# Side-chain changes in a minibinder against a CheW-like protein

The target was a CheW-like domain-containing protein from Nostocales.

Target sequence: MLPSLDSLLKTANTQSLFDIPLEDNRRRLLSFPIGKYGNSVIALEQITEILRVNLDEILGVPEIPSSVLGAYNWRGEMLWLIDLEQMIGGASLYEQVPLSKQPIAIVIQLDNYCFAIVVKSVNEVELHDTTQIIPAKPGSFSTQLLPFITGYLPNGSTVFNPKAVVQFYV

Starting minibinder sequence: MTEEDFEKAKEAFLRLFPNSTEESAKFFRELLVLYLEKIIKEGADEDYVESLALFVSRLKEFLDEKFAEERQ

Modelled complex:
Amino acid sequence: MLPSLDSLLKTANTQSLFDIPLEDNRRRLLSFPIGKYGNSVIALEQITEILRVNLDEILGVPEIPSSVLGAYNWRGEMLWLIDLEQMIGGASLYEQVPLSKQPIAIVIQLDNYCFAIVVKSVNEVELHDTTQIIPAKPGSFSTQLLPFITGYLPNGSTVFNPKAVVQFYV
Amino acid sequence: MTEEDFEKAKEAFLRLFPNSTEESAKFFRELLVLYLEKIIKEGADEDYVESLALFVSRLKEFLDEKFAEERQ
Repeated sequence: MLPSLDSLLKTANTQSLFDIPLEDNRRRLLSFPIGKYGNSVIALEQITEILRVNLDEILGVPEIPSSVLGAYNWRGEMLWLIDLEQMIGGASLYEQVPLSKQPIAIVIQLDNYCFAIVVKSVNEVELHDTTQIIPAKPGSFSTQLLPFITGYLPNGSTVFNPKAVVQFYV
Repeated sequence: MTEEDFEKAKEAFLRLFPNSTEESAKFFRELLVLYLEKIIKEGADEDYVESLALFVSRLKEFLDEKFAEERQ
């Protein structure tokens, strides 16, 4: 049984997501589009929270790359918000989403770093056998996308690598 | 970076993060410092590095003053 997007947005309780029995190497992956770069997936276990973003509540930082949207008040903490499509080399979120719309922030905790990638929308949670992930080869994907993926699934979806966002800053 | 840009950032910070902790604000600044160190290592433009370094320094001064006043 796969959780709905509405369930993920309302509860942010990853414990209930793991109550469903898993077959051997299958994992629950959230699918989301990255503009012209197609669909990507990220494992639910890597996600701390999913929330809707009010774009006018982002504190911009002067002089930093525009793909860094800025700081957002998340549980009273300052959370970095990243325009993932723009960071890869695509269109700016601000050019694509009117202020009256709420894009989706996917909050990720990676070692000592907590940040969010912001996307226009998310698709569904999908169940995939992660042993079938195929390593991405140079030339199979754009040079802009390649650093941000670990591979792709048989259905063509790429597997997002959140470490690439951290490595952009470190 | 202009002084006007920094003053606007301060005003937005106070409006958007009225309940921020000193620890959370320090962490946010530390990420900017890490980015600054990275672009210096990569040989980024000196004027850009100087402008960002000034912003980071002024942000530290602002946060130190803000949280010192709140402890009074």

None of these binders was made or assayed, and all structures and effects on binding are computational predictions.

## Design 1: T21P

Replacing Thr21, in the loop between the binder's first two helices, with proline gave a design predicted to bind far worse than the start. The threonine had only grazed target Gly76, and the variant could not be placed reliably on the target. So slight a contact did not explain the size of the loss. The starting sequence remained the working design.

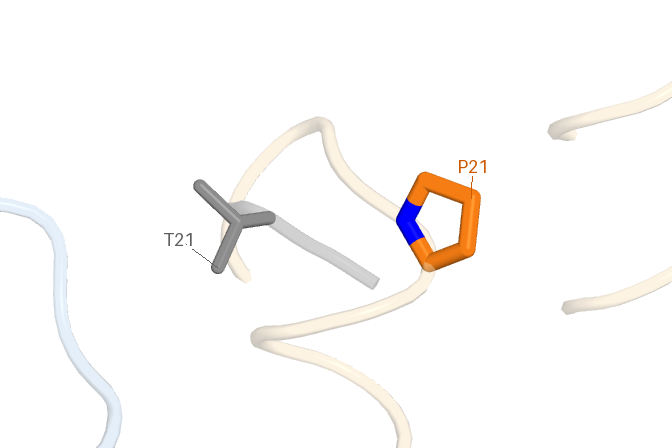
T21P overlaid on the earlier pose, with the old side chain gray and the new one orange; target residues, blue in the close-ups, are too distant to appear here. In every panel, a dashed line is a polar contact in that particular model; only those that persist from model to model count as bonds in the text.

## Design 2: F17V

Valine in place of Phe17, in the same binder loop, came out far behind in the prediction and was not kept. The phenyl ring had rested against Leu59, Ala71, Tyr72, Asn73 and Met78 of the target, whereas the variant had no dependable binding mode. A short, branched side chain probably could not span this largely nonpolar patch.

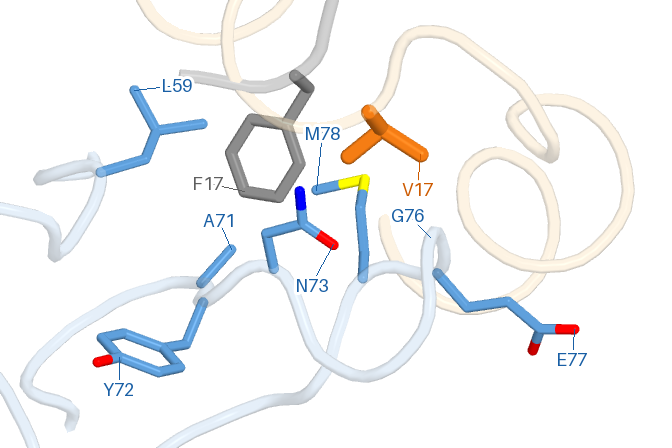
F17V with target Leu59, Ala71, Tyr72, Asn73, Gly76, Glu77 and Met78.

## Design 3: A9F

With Ala9 in the binder's first helix changed to phenylalanine, predicted affinity was much higher. Alanine had scarcely reached target Leu59, but the ring lay against both Leu59 and Pro62, and probably helped by covering nonpolar surface on this target loop. The gain came even though binder Tyr35 lost its packing with target Ile64, as did binder Ser51 with target Glu63. The A9F variant became the working design.

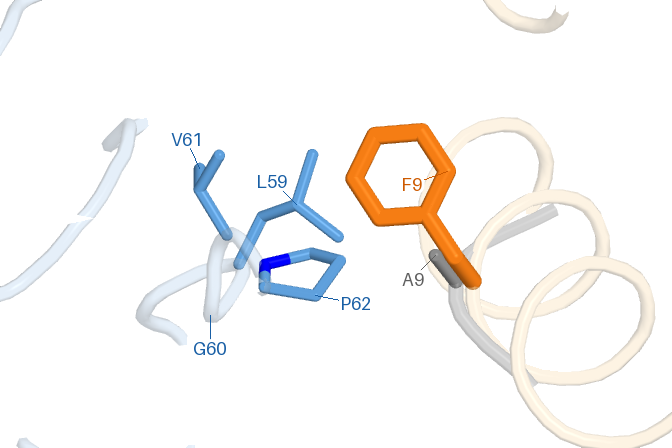
A9F beside target Leu59, Gly60, Val61 and Pro62.

## Design 4: S24F

Changing Ser24 in the binder's second helix to phenylalanine was predicted to be deleterious. The serine had formed hydrogen bonds to target Glu77 and to the backbone of target Met78, while the ring found no lasting partner. The binder shifted: its Phe28 left target Val61, Ala71 and Met78, and its Glu23 came against the similarly charged target Glu77. Lost hydrogen bonds, poorer packing and repulsion may together have outweighed a new contact between binder Phe9 and target Val61. Ser24 was retained.

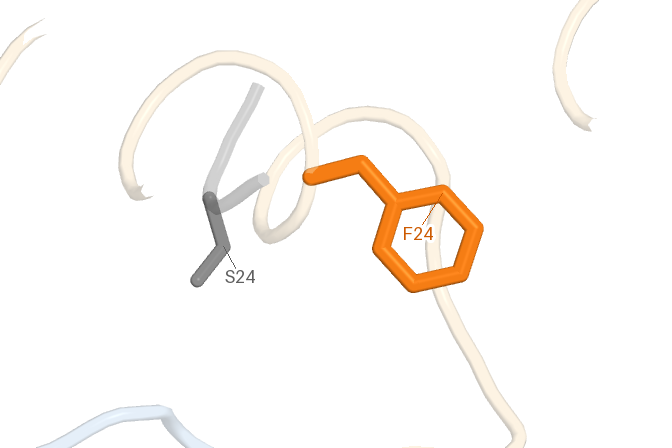
S24F with the previous binder overlaid on the new pose and no target residue near enough to show.

## Design 5: N19H

Histidine in place of the binder's loop residue Asn19 was predicted to be neutral. Asparagine had made only glancing contact with target Gly76, and histidine made no persistent contact, so little appeared to be gained or lost. The working design was unchanged.

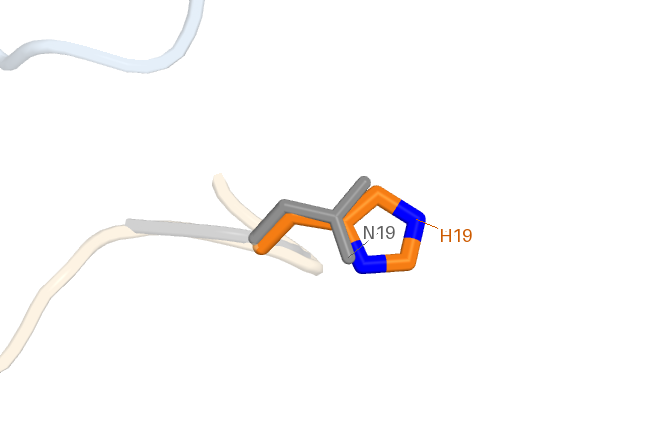
N19H, with no target residue within drawing distance.

## Design 6: L16V

Shortening Leu16 in the binder's first helix to valine left predicted affinity about the same. Valine no longer reached target Glu57, but it preserved the packing against target Leu59 and the backbone hydrogen bond to target Asn73, which may be the interactions that matter here. Elsewhere, binder Phe9 and Ala25 met target Val61 and Met78, respectively, while binder Lys38 lost a hydrogen bond to the backbone of target Phe168. The change was not carried forward.

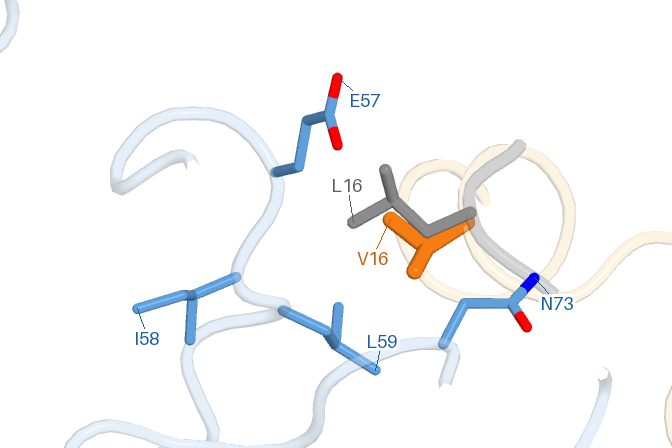
L16V with target Glu57, Ile58, Leu59 and Asn73.

## Design 7: F9V

Valine in place of the binder's Phe9 was predicted to bind worse than the working design. It still touched target Pro62 but no longer packed against target Leu59, and a restored contact between binder Tyr35 and target Ile64 did not compensate. Taken with the alanine result, this suggested that the position needed a side chain large enough to bridge Leu59 and Pro62 on the target. Phe9 stayed.

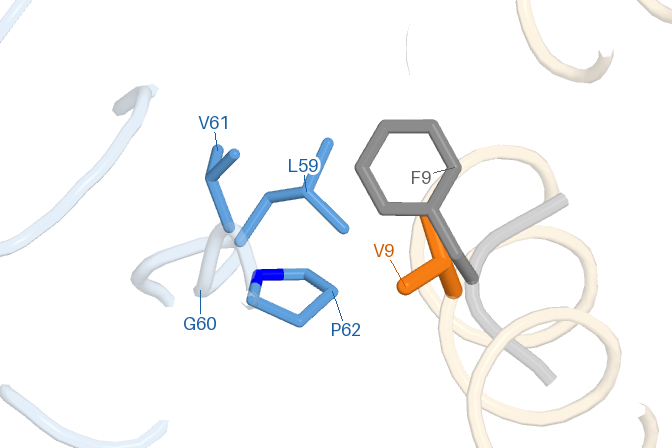
F9V next to target Leu59, Gly60, Val61 and Pro62.

## Design 8: T21P

Proline at binder position 21, now introduced alongside Phe9, came out ahead in the prediction. Threonine had brushed target Gly76 and Glu77, and proline brushed only Gly76. The new interactions lay elsewhere: a backbone hydrogen bond from binder Met1 to target Glu63, and packing of binder Phe9 against target Val61.

The same change had been strongly deleterious in the prediction for design 1, which differed only in having Ala9. Proline restricts the backbone, and a stiffer loop may have been useful only once Phe9 anchored the first helix, although the local contacts did not explain the reversal. A9F/T21P became the working design.

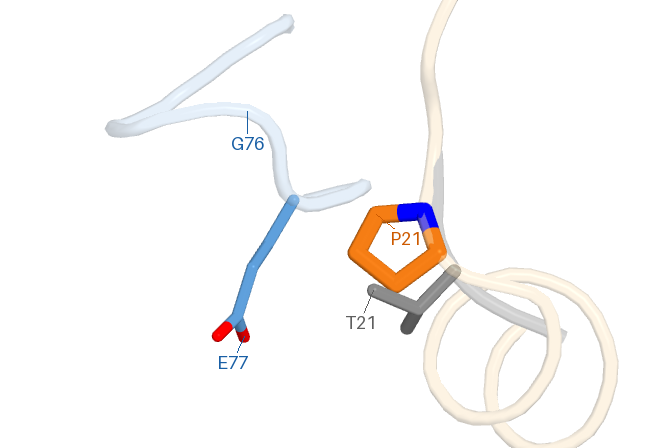
T21P near target Gly76 and Glu77.

## Design 9: A12K

Lysine in place of Ala12, in the binder's first helix, came out level in the prediction and was not adopted. Alanine had hardly touched target Leu59, whereas lysine lay along it and donated a hydrogen bond to the backbone of target Ile58. Binder Tyr35 also regained target Ile64, while binder Met1 stopped packing against target Glu63. The cost of ordering a flexible, well-hydrated side chain may have cancelled the added interactions.

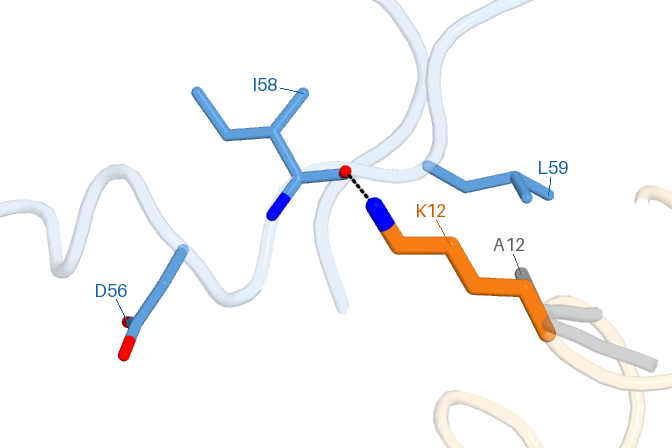
A12K with target Asp56, Ile58 and Leu59.

## Design 10: F17Y

Converting the binder's loop residue Phe17 to tyrosine was expected to hurt binding severely. The ring kept the same target partners, Leu59, Ala71, Tyr72, Asn73 and Met78, and the residue even gained hydrogen bonds to the backbone of Tyr72 and Asn73. The contacts alone therefore did not account for the loss. One possibility is that fitting a hydroxyl into this site and stripping it of water cost more than the bonds returned. Phe17 was kept.

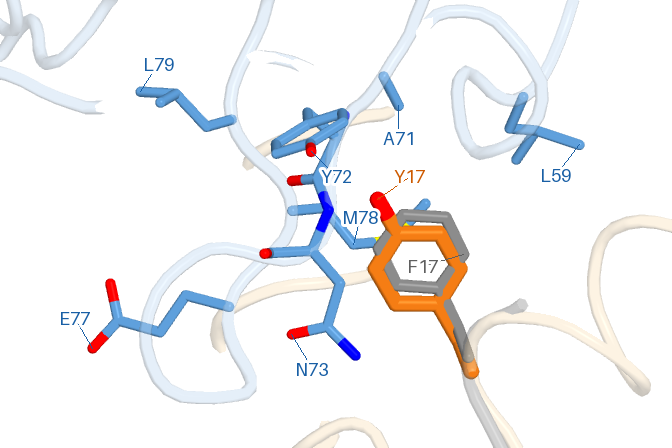
F17Y among target Leu59, Ala71, Tyr72, Asn73, Glu77, Met78 and Leu79.

## Design 11: P21L

Exchanging the binder's Pro21 for leucine made no appreciable difference to predicted binding. Both residues only skimmed target Gly76, although the backbone hydrogen bond between binder Met1 and target Glu63 disappeared. Since leucine did about as well, neither that bond nor the rigidity of proline seemed sufficient to explain design 8, and the removal of threonine may have mattered more. Pro21 remained in the working design.

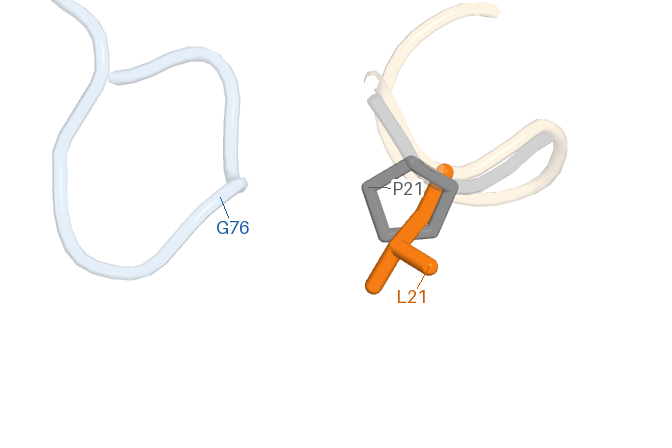
P21L beside target Gly76.

## Design 12: K38Y

Predicted affinity was much lower when Lys38, in the binder's second helix, became tyrosine. Lysine had lain against Tyr169 and Val170 at the target's C-terminus, but tyrosine met target Pro65 instead, and the binder moved. Its Met1 lost hold of target Glu63, and its Phe13 left target Met78. In exchange, binder Phe27 reached target Val61 and Met78, and binder Glu23 formed a hydrogen bond with the Met78 backbone. A slender, flexible side chain apparently suited this edge of the site better than a rigid ring, and the change was dropped.

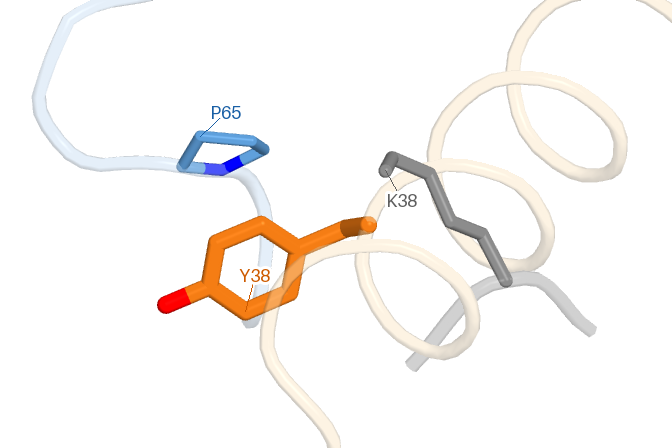
K38Y and target Pro65, with the previous binder overlaid on the new pose.

## Design 13: F17I

Isoleucine at binder position 17 was predicted to be strongly deleterious. As with valine, no reliable complex emerged to compare with the phenyl ring's fit against target Leu59, Ala71, Tyr72, Asn73 and Met78. Hydrophobicity alone thus seemed insufficient, and the three replacements together pointed to a need for a flat ring without a polar tip. The working design kept Phe17.

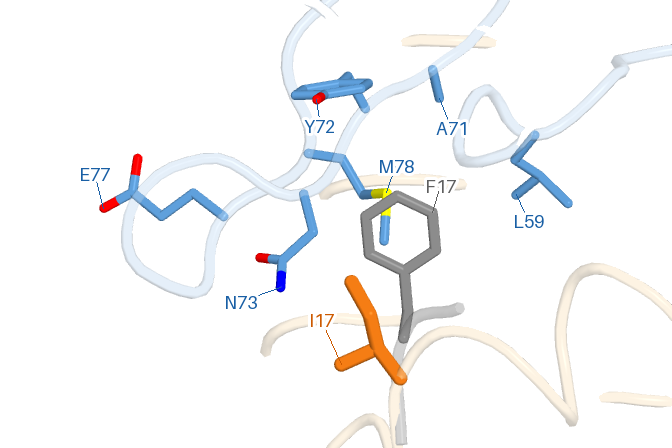
F17I with target Leu59, Ala71, Tyr72, Asn73, Glu77 and Met78.

## Design 14: S20V

The design with valine in place of the binder's loop residue Ser20 was predicted to bind better. Serine had sat at the limit of contact with target Gly76 and Met78, whereas valine settled against Met78. Its methyl groups probably extended the nonpolar cluster that binder Phe13, Phe17 and Phe28 formed around this methionine. A9F/S20V/T21P became the working design.

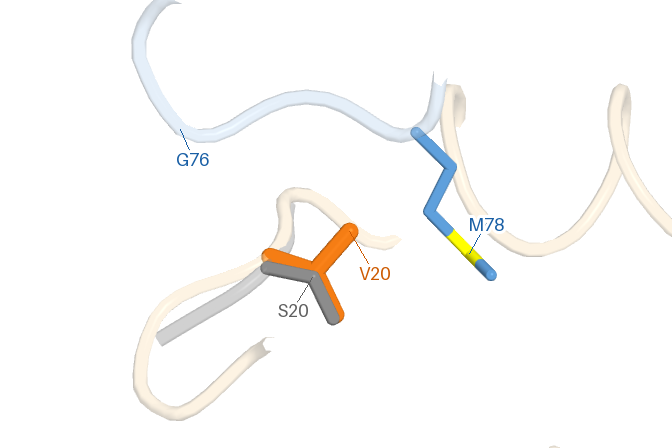
S20V near target Gly76 and Met78.

## Design 15: L32W

Enlarging Leu32 in the binder's second helix to tryptophan was expected to hurt. Leucine had contacted target Val61 and Trp80. The indole kept Trp80 and reached target Ile64, Pro65 and Val68, but gave up Val61, while binder Ser24 gained a hydrogen bond to target Glu77. The wider reach may have come at the price of a poorer fit in the hydrophobic centre of the site. Leu32 was retained.

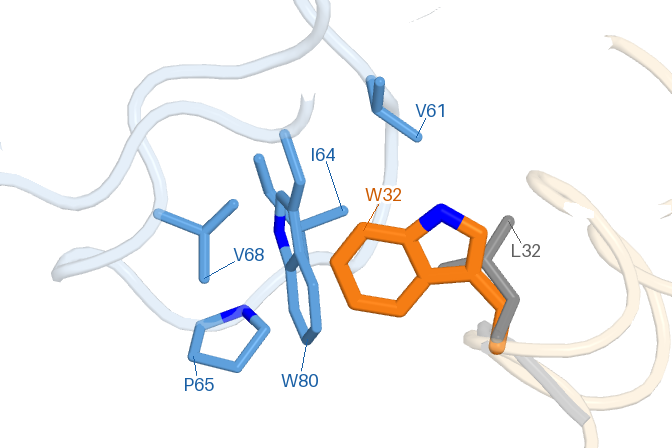
L32W among target Val61, Ile64, Pro65, Val68 and Trp80.

## Design 16: Y35V

Valine in place of Tyr35, also in the binder's second helix, came out behind in the prediction and was not kept. It preserved the contact with target Pro65 and added one with target Tyr169. Farther away, binder Ser51 gained packing against target Glu63, while binder Phe9 lost target Val61. These exchanges gave no clear explanation, though an aromatic ring may cover a proline better than valine can.

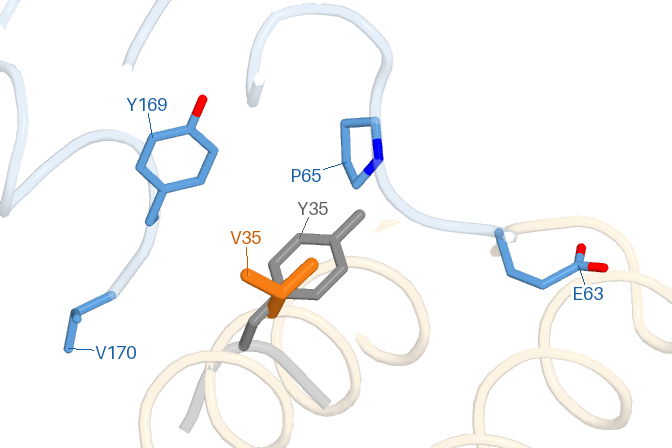
Y35V with target Glu63, Pro65, Tyr169 and Val170.

## The final design and the target's preferences

The best design overall was A9F/S20V/T21P. It was predicted to bind far better than the start, and its interface was modelled with confidence.

Final sequence: MTEEDFEKFKEAFLRLFPNVPEESAKFFRELLVLYLEKIIKEGADEDYVESLALFVSRLKEFLDEKFAEERQ

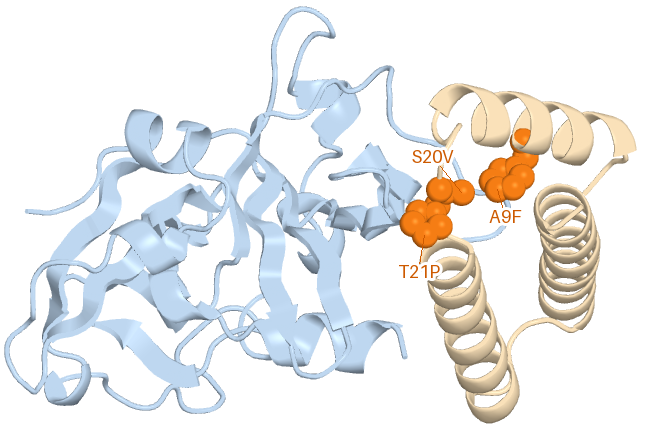
The final complex, with the target pale blue, the binder pale orange and the side chains changed by A9F/S20V/T21P as orange spheres.

The predictions favored nonpolar cover over the target's Leu59, Val61, Pro62 and Met78. On the binder, this meant phenylalanine at position 9 to span the target loop, phenylalanine at position 17, and valine rather than serine at position 20. Binder Phe13, Phe28, Leu31, Leu32 and Phe55 continued the hydrophobic face, which also covered target Trp80, although of these only Leu32 was varied.

Around that face, the predictions favored the small Ser24, hydrogen bonded to the backbone of target Met78, the aromatic Tyr35 against target Pro65, and the flexible Lys38, which in the final model bonded to the backbone of target Gln167 and Phe168. Binder Tyr48 and Ser51 formed hydrogen bonds to target Glu63, but their importance was not examined. Binder positions 12, 16 and 19 each tolerated the one change tried, and position 21 favored proline or leucine over threonine when Phe9 was present.

The changes to avoid in the binder, according to the predictions, were aliphatic or hydroxyl-bearing replacements for Phe17, smaller side chains at positions 9 and 35, and bulky rings at positions 24, 32 and 38, even where they added contacts.